# Round by round: a nanobody against a fish tyrosine phosphatase

The target is a protein-tyrosine-phosphatase from Notothenioidei.

Target sequence: MLQLCQVTRSLFISNCRSACSEELLQRENITFVINVSKKQPFPADVQRWQTLRIPVYDDPNEDLLSHFDRSADSIQQEALRGGRSLVYCKNGRSRSATICIAYLMKHREMKLFEAKLVRNI

Starting nanobody, numbered straight along the chain: QVQLQESGGGLVQAGGSLRLSCAASAALSSFLVMGWYRQAPGKERAAAAAANIFGGTEAADSVKGRFTISRDNAKNTVYLQMNSLKPEDTAVYYCAALSYRGVATLYWGQGTQVTVSS

Structure prediction before any mutation:
């Protein structure tokens, strides 16, 4: 089932298969696409989107920490200018969820008691 | 793989103070958020205070202004300074940490008892 899961008014998360559906991205008015993977593709007509690749494997030893500030700030800047961001990795459950949580903690005052709910995205 | 060990609980009179410590077996930079939950007798575990990796902090309304969370990265330890304690603060206090290494995983400590007598 292809779907983009909404995290905030302006932030979505998905797996790669859903993120590569240009129709779905257009329907949800996605303007910025963050790909948290080394090998997963961008949507075919990538020139239509602002994009950012965070080139990490799904591996506990990968350095996600060095990407938190830039990615969180980029998501916030897109939200402030009225855009809508999509963050994805292969399965949409680990790397992309981590980036979304980092954004929420930095810019949206995410509460600790809400953190466990985001794990289920 | 991550272990969290709480300490510093005990018996204290109302109006008193306690400082809880949570020592982590991994660097604190491994966690997006660390904090404290508490569970009073007959109640569900509820959030008390948390700090995120960016330095932001949060406290439940019932403890705001009285509880302060802090981190010591060199010691891999998070502290909860509890001031102006009330009998309703009596609970088991659990350290919790959300790891982002690999699959996002929420780790819990074993809990430390805090008892506030009137």
């Amino acid at each position: 089932m292809l779907q983009l899961c909404q995290v905030t008014r302006s932030l979505f998360i998905s797996n790669c298969r859903s993120a590569c559906s240009e129709e779905l991205l257009q329907r949800e008015n996605i303007t910025f696409v963050i790909n948290v993977s080394k090998k997963q593709p961008f949507p075919a007509d990538v020139q239509r989107w602002q994009t950012l690749r965070i080139p990490v494997y799904d591996d506990p030893n990968e350095d996600l920490l060095s990407h938190f500030d830039r990615s969180a700030d980029s998501i916030q800047q897109e939200a402030l200018r009225g855009g809508r961001s999509l963050v994805y990795c292969k399965n949409g459950r680990s790397r992309s969820a981590t980036i979304c949580i980092a954004y929420l903690m930095k810019h949206r005052e995410m509460k600790l008691f809400e953190a466990k709910l985001v794990r289920n995205i | 793989q991550v272990q969290l060990q709480e300490s510093g609980g005990g018996l204290v009179q109302a109006g008193g103070s306690l400082r809880l410590s949570c020592a982590a077996s991994a660097a604190l930079s491994s966690f997006l958020v660390m904090g404290w939950y508490r569970q009073a007798p007959g109640k569900e575990r509820a959030a008390a205070a948390a700090a995120n990796i960016f330095g932001g902090t949060e406290a439940a309304d019932s403890v705001k202004g009285r509880f302060t969370i802090s981190r010591d990265n060199a010691k891999n330890t998070v502290y909860l300074q509890m001031n102006s304690l009330k009998p309703e603060d009596t609970a088991v206090y659990y350290c919790a940490a959300l790891s982002y290494r690999g699959v996002a995983t929420l780790y819990w400590g074993q809990g430390t008892q805090v008892t506030v007598s009137s």

The structures and binding effects described here are calculated, not measured in a laboratory.

## 1. Val103 to Pro with Leu106 to Tyr

What happens when two residues of the third binding loop, CDR3, change together? The starting nanobody has no reliable predicted placement on the target, so neither Val103 nor Leu106 can be assigned a contact.

The pair ranks better than the start and becomes the parent. Pro103 now sits lightly against the target's Ser94, while Tyr106 lies along the target's Lys116. Tyrosine's broad ring may help by covering the lysine's long chain, but the two mutations arrive together, so neither can claim the gain.

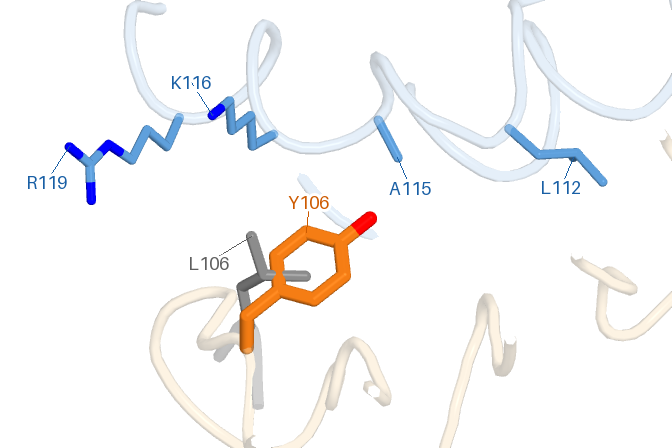
Leu106 to Tyr, with the old side chain in gray, the new one in orange and the target's Leu112, Ala115, Lys116 and Arg119 in blue. Throughout, dashed lines are the polar contacts of just the one model drawn; the description keeps to bonds found in a majority of the models.

## 2. Tyr100 to Trp

In the parent, Tyr100 of CDR3 rests against the target's Leu64, Phe68 and Thr98. How does tryptophan do in its place?

Predicted affinity is higher, and Trp100 is carried forward. It keeps all three contacts and adds the target's Leu65, as might be expected from a larger aromatic surface on a mostly nonpolar patch. Elsewhere, the side chains of Tyr37 and Tyr106 gain hydrogen bonds to the target's backbone at Phe113 and Leu112, while Tyr106 gives up its packing on Lys116 and Ile53 its contact with Leu65.

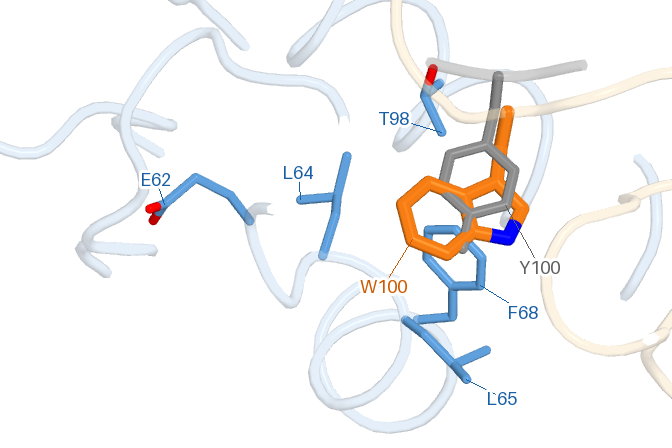
Tyr100 to Trp beside the target's Glu62, Leu64, Leu65, Phe68 and Thr98.

## 3. Ile53 to Asp

Ile53, in the second loop (CDR2), packs against the target's Phe68. Can an acidic side chain take over there?

This variant ranks far worse, and the parent keeps Ile53. The model no longer finds a dependable placement, so there are no new contacts to read. A likely reason is that aspartate's charge is poorly suited to a nonpolar aromatic neighbor.

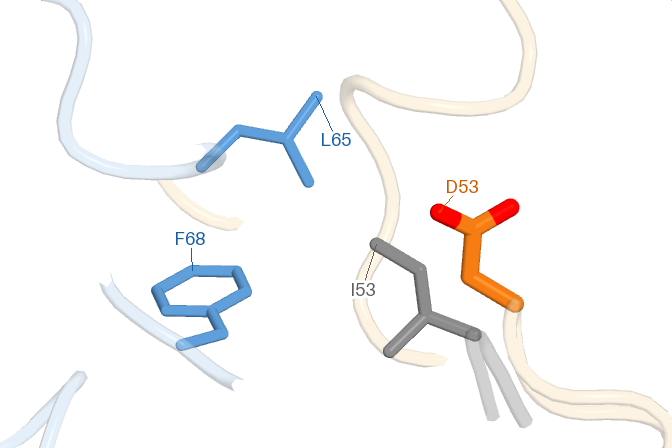
Ile53 to Asp, laid onto the earlier design's pose, with the target's Leu65 and Phe68.

## 4. Trp100 to Ser

What does serine do at position 100, where Trp100 covers the target's Leu64, Leu65, Phe68 and Thr98?

Predicted affinity is much lower, and the parent stands. The predicted complex loses its definition altogether. Serine is small and polar, so it probably cannot replace the broad nonpolar surface of tryptophan.

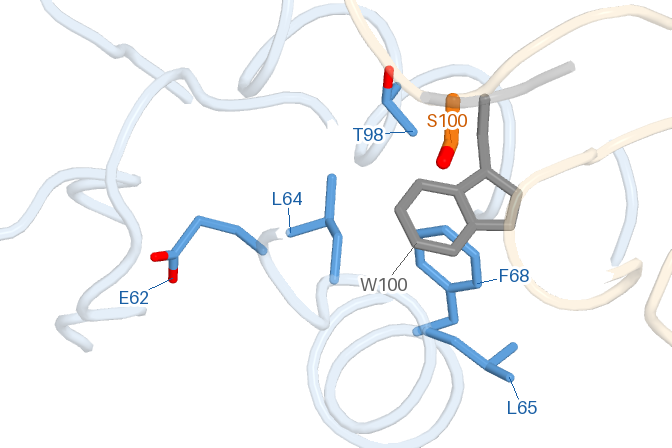
Trp100 to Ser beside the target's Glu62, Leu64, Leu65, Phe68 and Thr98.

## 5. Val33 to Phe with Trp100 to Phe

Val33, in the first loop (CDR1), touches the target's Met105 and Leu112; Trp100 has the four contacts just described. What if both become phenylalanine?

The double mutant ranks far worse and is dropped. Phe33 reaches the target's Leu112 and Phe113 but leaves Met105, and Phe100 keeps Leu65, Phe68 and Thr98 but not Leu64. Ile53 picks up Leu65, whereas Arg101 loses its side-chain hydrogen bond to the backbone of Pro60. Those losses may contribute, though this round alone cannot say which mutation does the harm.

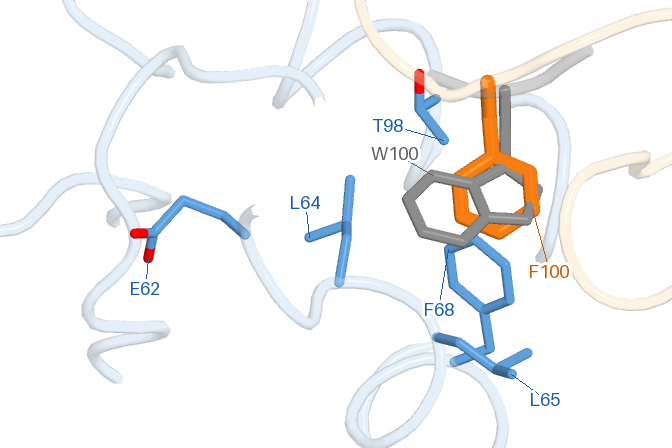
Trp100 to Phe, from the double mutant, beside the target's Glu62, Leu64, Leu65, Phe68 and Thr98.

## 6. Phe54 to Val

Phe54 of CDR2 packs against five target residues: Phe68, Asp69, Ala102, Met105 and Lys106. Would valine, also nonpolar, serve there?

The variant ranks far worse, so Phe54 stays. No trustworthy arrangement of the two proteins emerges. Valine keeps the nonpolar character but lacks the ring, and is probably too small to span so many neighbors.

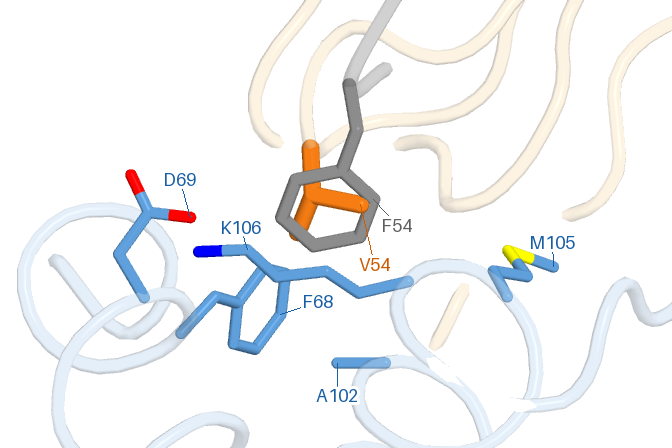
Phe54 to Val beside the target's Phe68, Asp69, Ala102, Met105 and Lys106.

## 7. Trp100 to Phe

Now Trp100 becomes phenylalanine by itself, with Val33 left alone. How does the single mutation compare with the parent, whose tryptophan touches Leu64, Leu65, Phe68 and Thr98?

Predicted affinity falls a long way, and Trp100 is retained. The binding pose becomes uncertain. This mutation is therefore enough to cause a large drop without any change at position 33, whose own part in the double mutant remains unknown. Phenylalanine is aromatic but smaller, which suggests that tryptophan's extra surface matters.

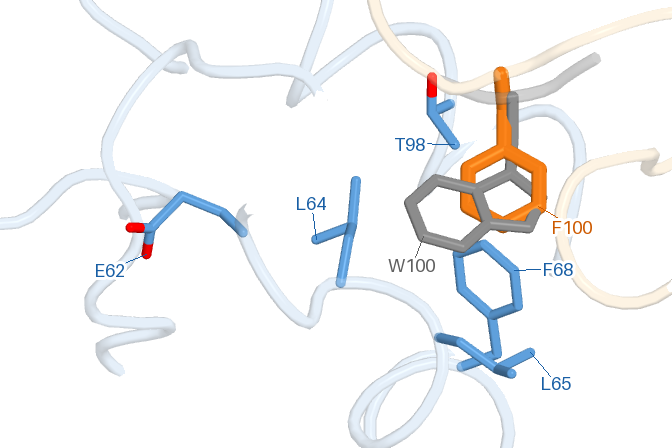
Trp100 to Phe as a single mutation, beside the target's Glu62, Leu64, Leu65, Phe68 and Thr98.

## 8. Asn52 to Asp

Asn52 of CDR2 lies against the target's Leu112. Aspartate is almost the same size but carries a negative charge. What does that exchange do?

It ranks far worse, and the parent is unchanged. The model cannot place the variant with confidence. Because size hardly changes, the added charge beside a nonpolar leucine is the likelier culprit.

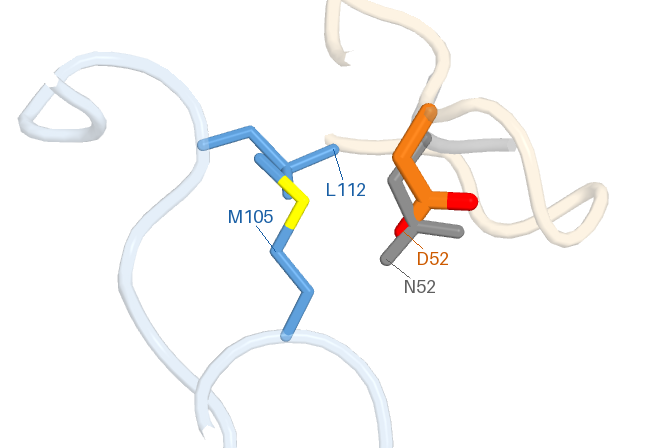
Asn52 to Asp beside the target's Met105 and Leu112.

## 9. Ser29 to Gly

Ser29, in CDR1, makes only a light contact with the target's Leu65. What follows from removing its side chain?

The variant ranks worse, and Ser29 remains. Gly29 still grazes Leu65, so the local contacts do not explain the drop. Farther away, the backbone of Gly102 loses a hydrogen bond to the target's Ser94, which may be part of the cost.

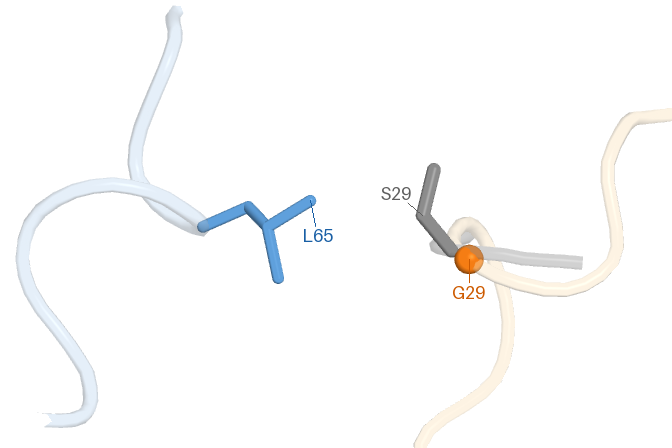
Ser29 to Gly beside the target's Leu65.

## 10. Ala104 to Pro

Ala104 of CDR3 just brushes the target's Val118. How does proline behave at this position?

Predicted affinity is much higher, and Pro104 joins the parent. It packs against the target's Ala97 and Ile101, while Ile53 now meets Leu65 and Pro103 settles more firmly on Ser94. Proline offers more nonpolar surface than alanine, which plausibly suits these neighbors.

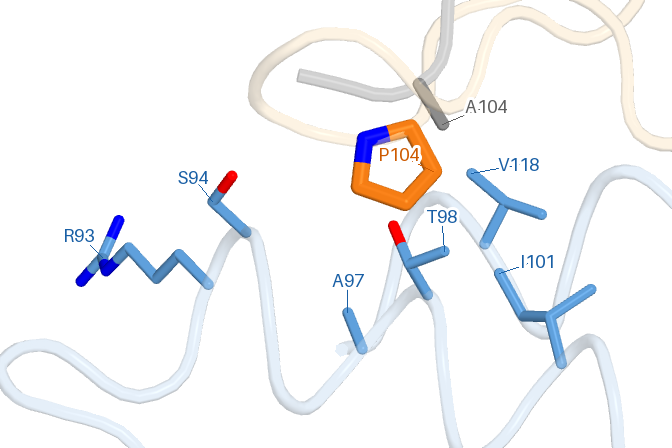
Ala104 to Pro beside the target's Arg93, Ser94, Ala97, Thr98, Ile101 and Val118.

## 11. Arg101 to Ile

Next door, the side chain of Arg101 hydrogen-bonds to the backbone of the target's Pro60 and also packs on that residue. Can isoleucine stand in?

It ranks far worse, leaving Arg101 in the parent. The nanobody shifts on the target: Ile101 now packs on Gln6 and Thr8 and pairs backbone to backbone with Arg9. The contacts of Ile53 with Leu65, and of Gly102 and Pro103 with Ser94, disappear. Isoleucine's side chain cannot form hydrogen bonds, which may help explain why the original placement is lost.

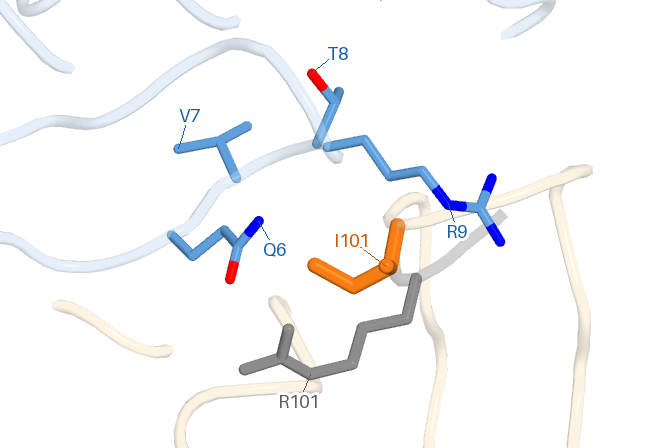
Arg101 to Ile, with the old binder laid onto the new pose and the target's Gln6, Val7, Thr8 and Arg9 shown.

## 12. Gly35 to Phe

Gly35, in CDR1, has no steady contact with the target. What happens if a large aromatic side chain is placed there?

The result ranks far worse, and glycine stays. Phe35 does gain packing on the target's Leu112, but Leu32 loses Ala102 and Phe54 loses Asp69. The added bulk may be disturbing residues that already fit.

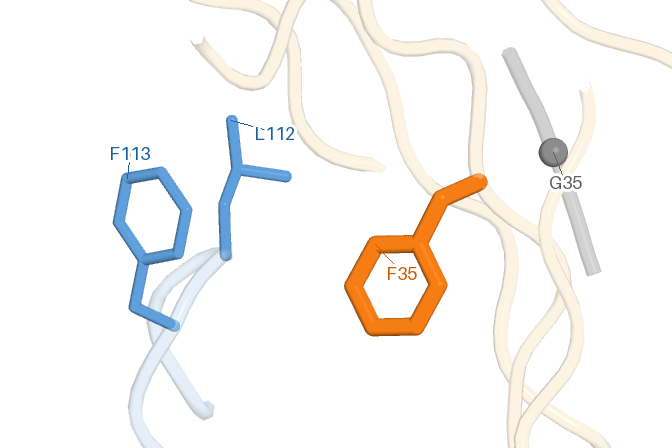
Gly35 to Phe beside the target's Leu112 and Phe113.

## 13. Glu58 to Ile

Glu58 of CDR2 packs along the target's Lys111. How does a nonpolar side chain compare?

The two rank about the same, so the parent keeps Glu58. Ile58 still touches Lys111 and adds Phe113. One reading is that the extra nonpolar contact offsets the loss of a negative charge near a positive lysine.

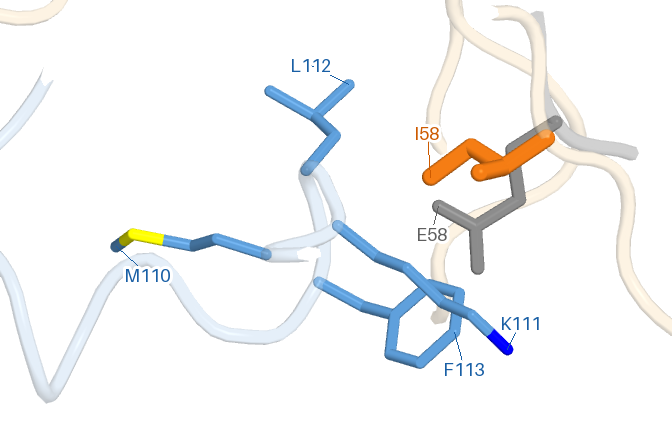
Glu58 to Ile beside the target's Met110, Lys111, Leu112 and Phe113.

## 14. Pro104 to Tyr

Pro104 packs on the target's Ala97 and Ile101. Tyrosine is larger and can form hydrogen bonds. Where does that lead?

Predicted affinity is much lower, and Pro104 holds its place. Tyr104 makes more contacts of its own, packing on Ala97, Thr98, Ile101 and Val118 and hydrogen-bonding to Thr98 and its backbone. Yet Leu32 loses Ile101 and Ala102, and Ile53 loses Leu65. Tyrosine's size may cost more around it than its own contacts return.

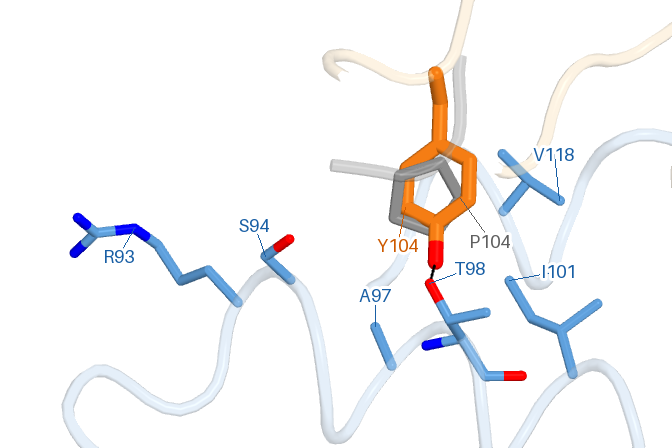
Pro104 to Tyr beside the target's Arg93, Ser94, Ala97, Thr98, Ile101 and Val118.

## 15. Val33 to Lys

Back at position 33, Val33 touches the target's Met105 and Leu112. What does a long, positively charged side chain do here?

It ranks level with the parent, which is left as it was. Lys33 keeps Met105, drops Leu112 and forms a salt bridge with the target's Glu114. Pro104 gains a backbone-to-backbone hydrogen bond with Arg119, while Glu58 loses Lys111. The new charge pairing may roughly balance the lost packing.

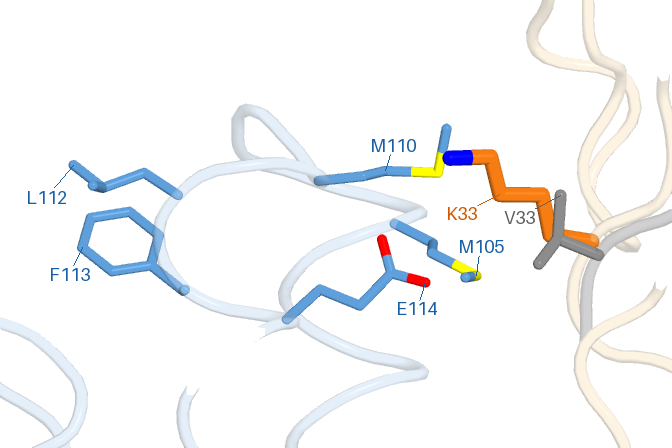
Val33 to Lys beside the target's Met105, Met110, Leu112, Phe113 and Glu114.

## 16. Phe54 to Ile

Isoleucine is larger than valine but has no ring. Can it replace Phe54 against the target's Phe68, Asp69, Ala102, Met105 and Lys106?

The mutation ranks far worse, and Phe54 remains. Again there is no well-defined complex. With both valine and isoleucine falling short, the aromatic ring itself appears important.

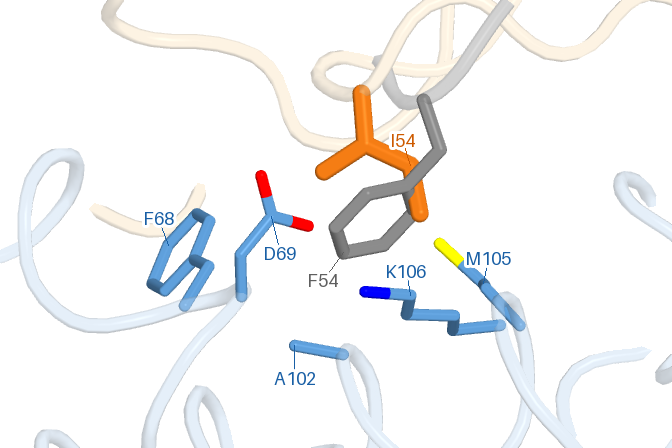
Phe54 to Ile beside the target's Phe68, Asp69, Ala102, Met105 and Lys106.

## 17. Leu32 to Pro

Leu32 of CDR1 packs among the target's Phe68, Ile101, Ala102 and Met105. What does proline do at this point in the loop?

Predicted affinity drops sharply, so leucine is kept. The model gives no clear placement. Proline is more compact and restricts the backbone, and either property could upset this contact.

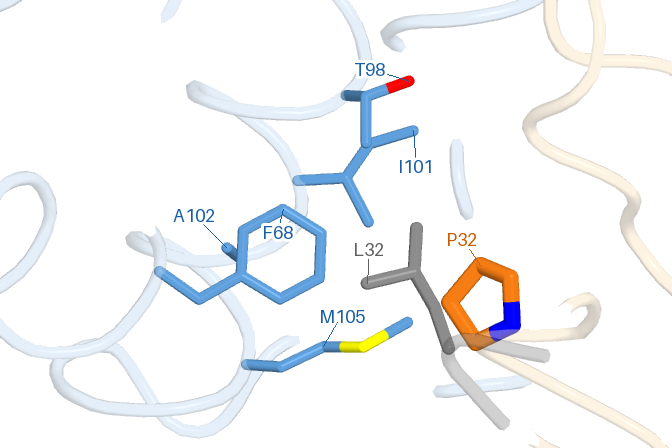
Leu32 to Pro beside the target's Phe68, Thr98, Ile101, Ala102 and Met105.

## 18. Val33 to Ala

Position 33 changes once more, this time from valine to the smaller alanine. What becomes of the packing on Met105 and Leu112?

Ala33 ranks better and enters the parent. It touches the same two target residues, so the contacts listed do not account for the gain. A smaller side chain may simply fit more comfortably, but that is a guess.

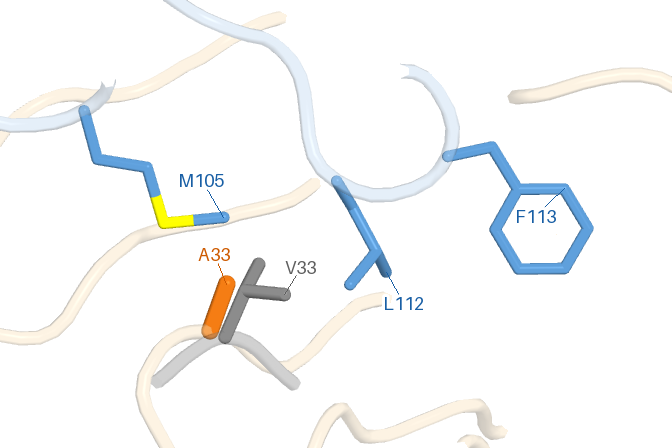
Val33 to Ala beside the target's Met105, Leu112 and Phe113.

## The best design and what this target wants

The best design overall carries Ala33, Trp100, Pro103, Pro104 and Tyr106, and ranks far better than the start.

Final nanobody: QVQLQESGGGLVQAGGSLRLSCAASAALSSFLAMGWYRQAPGKERAAAAAANIFGGTEAADSVKGRFTISRDNAKNTVYLQMNSLKPEDTAVYYCAALSWRGPPTYYWGQGTQVTVSS

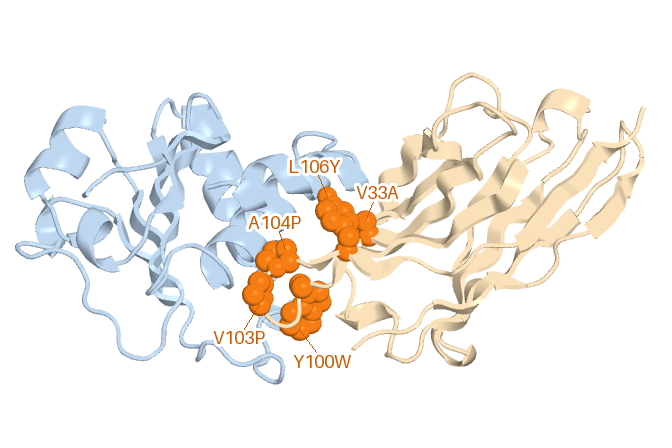
The whole final complex, with the target in pale blue, the binder in pale orange and the side chains that differ from the start as orange spheres.

The predictions favor a nonpolar core on the target's helices. Leu32 and Phe54 share the surface around Phe68, Ala102 and Met105, and Trp100 covers Leu64, Leu65, Phe68 and Thr98. Position 54 seems to need an aromatic ring, since valine and isoleucine both fail there in the model. Position 100 favors the largest one: tyrosine, phenylalanine and serine all rank below tryptophan.

Around that core, fit matters. Position 104 favors compact, nonpolar proline over both smaller alanine and bulkier tyrosine. Position 33 favors small alanine, although lysine matches valine there. Gly35 is best left without a bulky side chain, and Ser29 is better kept than trimmed to glycine.

Polar groups help in particular places. Arg101 reaches the backbone of Pro60, and Tyr106 reaches the backbone of Leu112, Phe113 and Lys116. The benefit of Tyr106 cannot be separated from that of Pro103, because they were introduced together. Position 58 is more forgiving, accepting glutamate or isoleucine about equally.

The clearest thing to avoid is a negative charge at position 52 or 53, beside Leu112 and Phe68. The other caution is to judge a mutation by more than its own contacts: Phe35 and Tyr104 both gain some, yet both designs rank far worse as neighboring contacts fall away.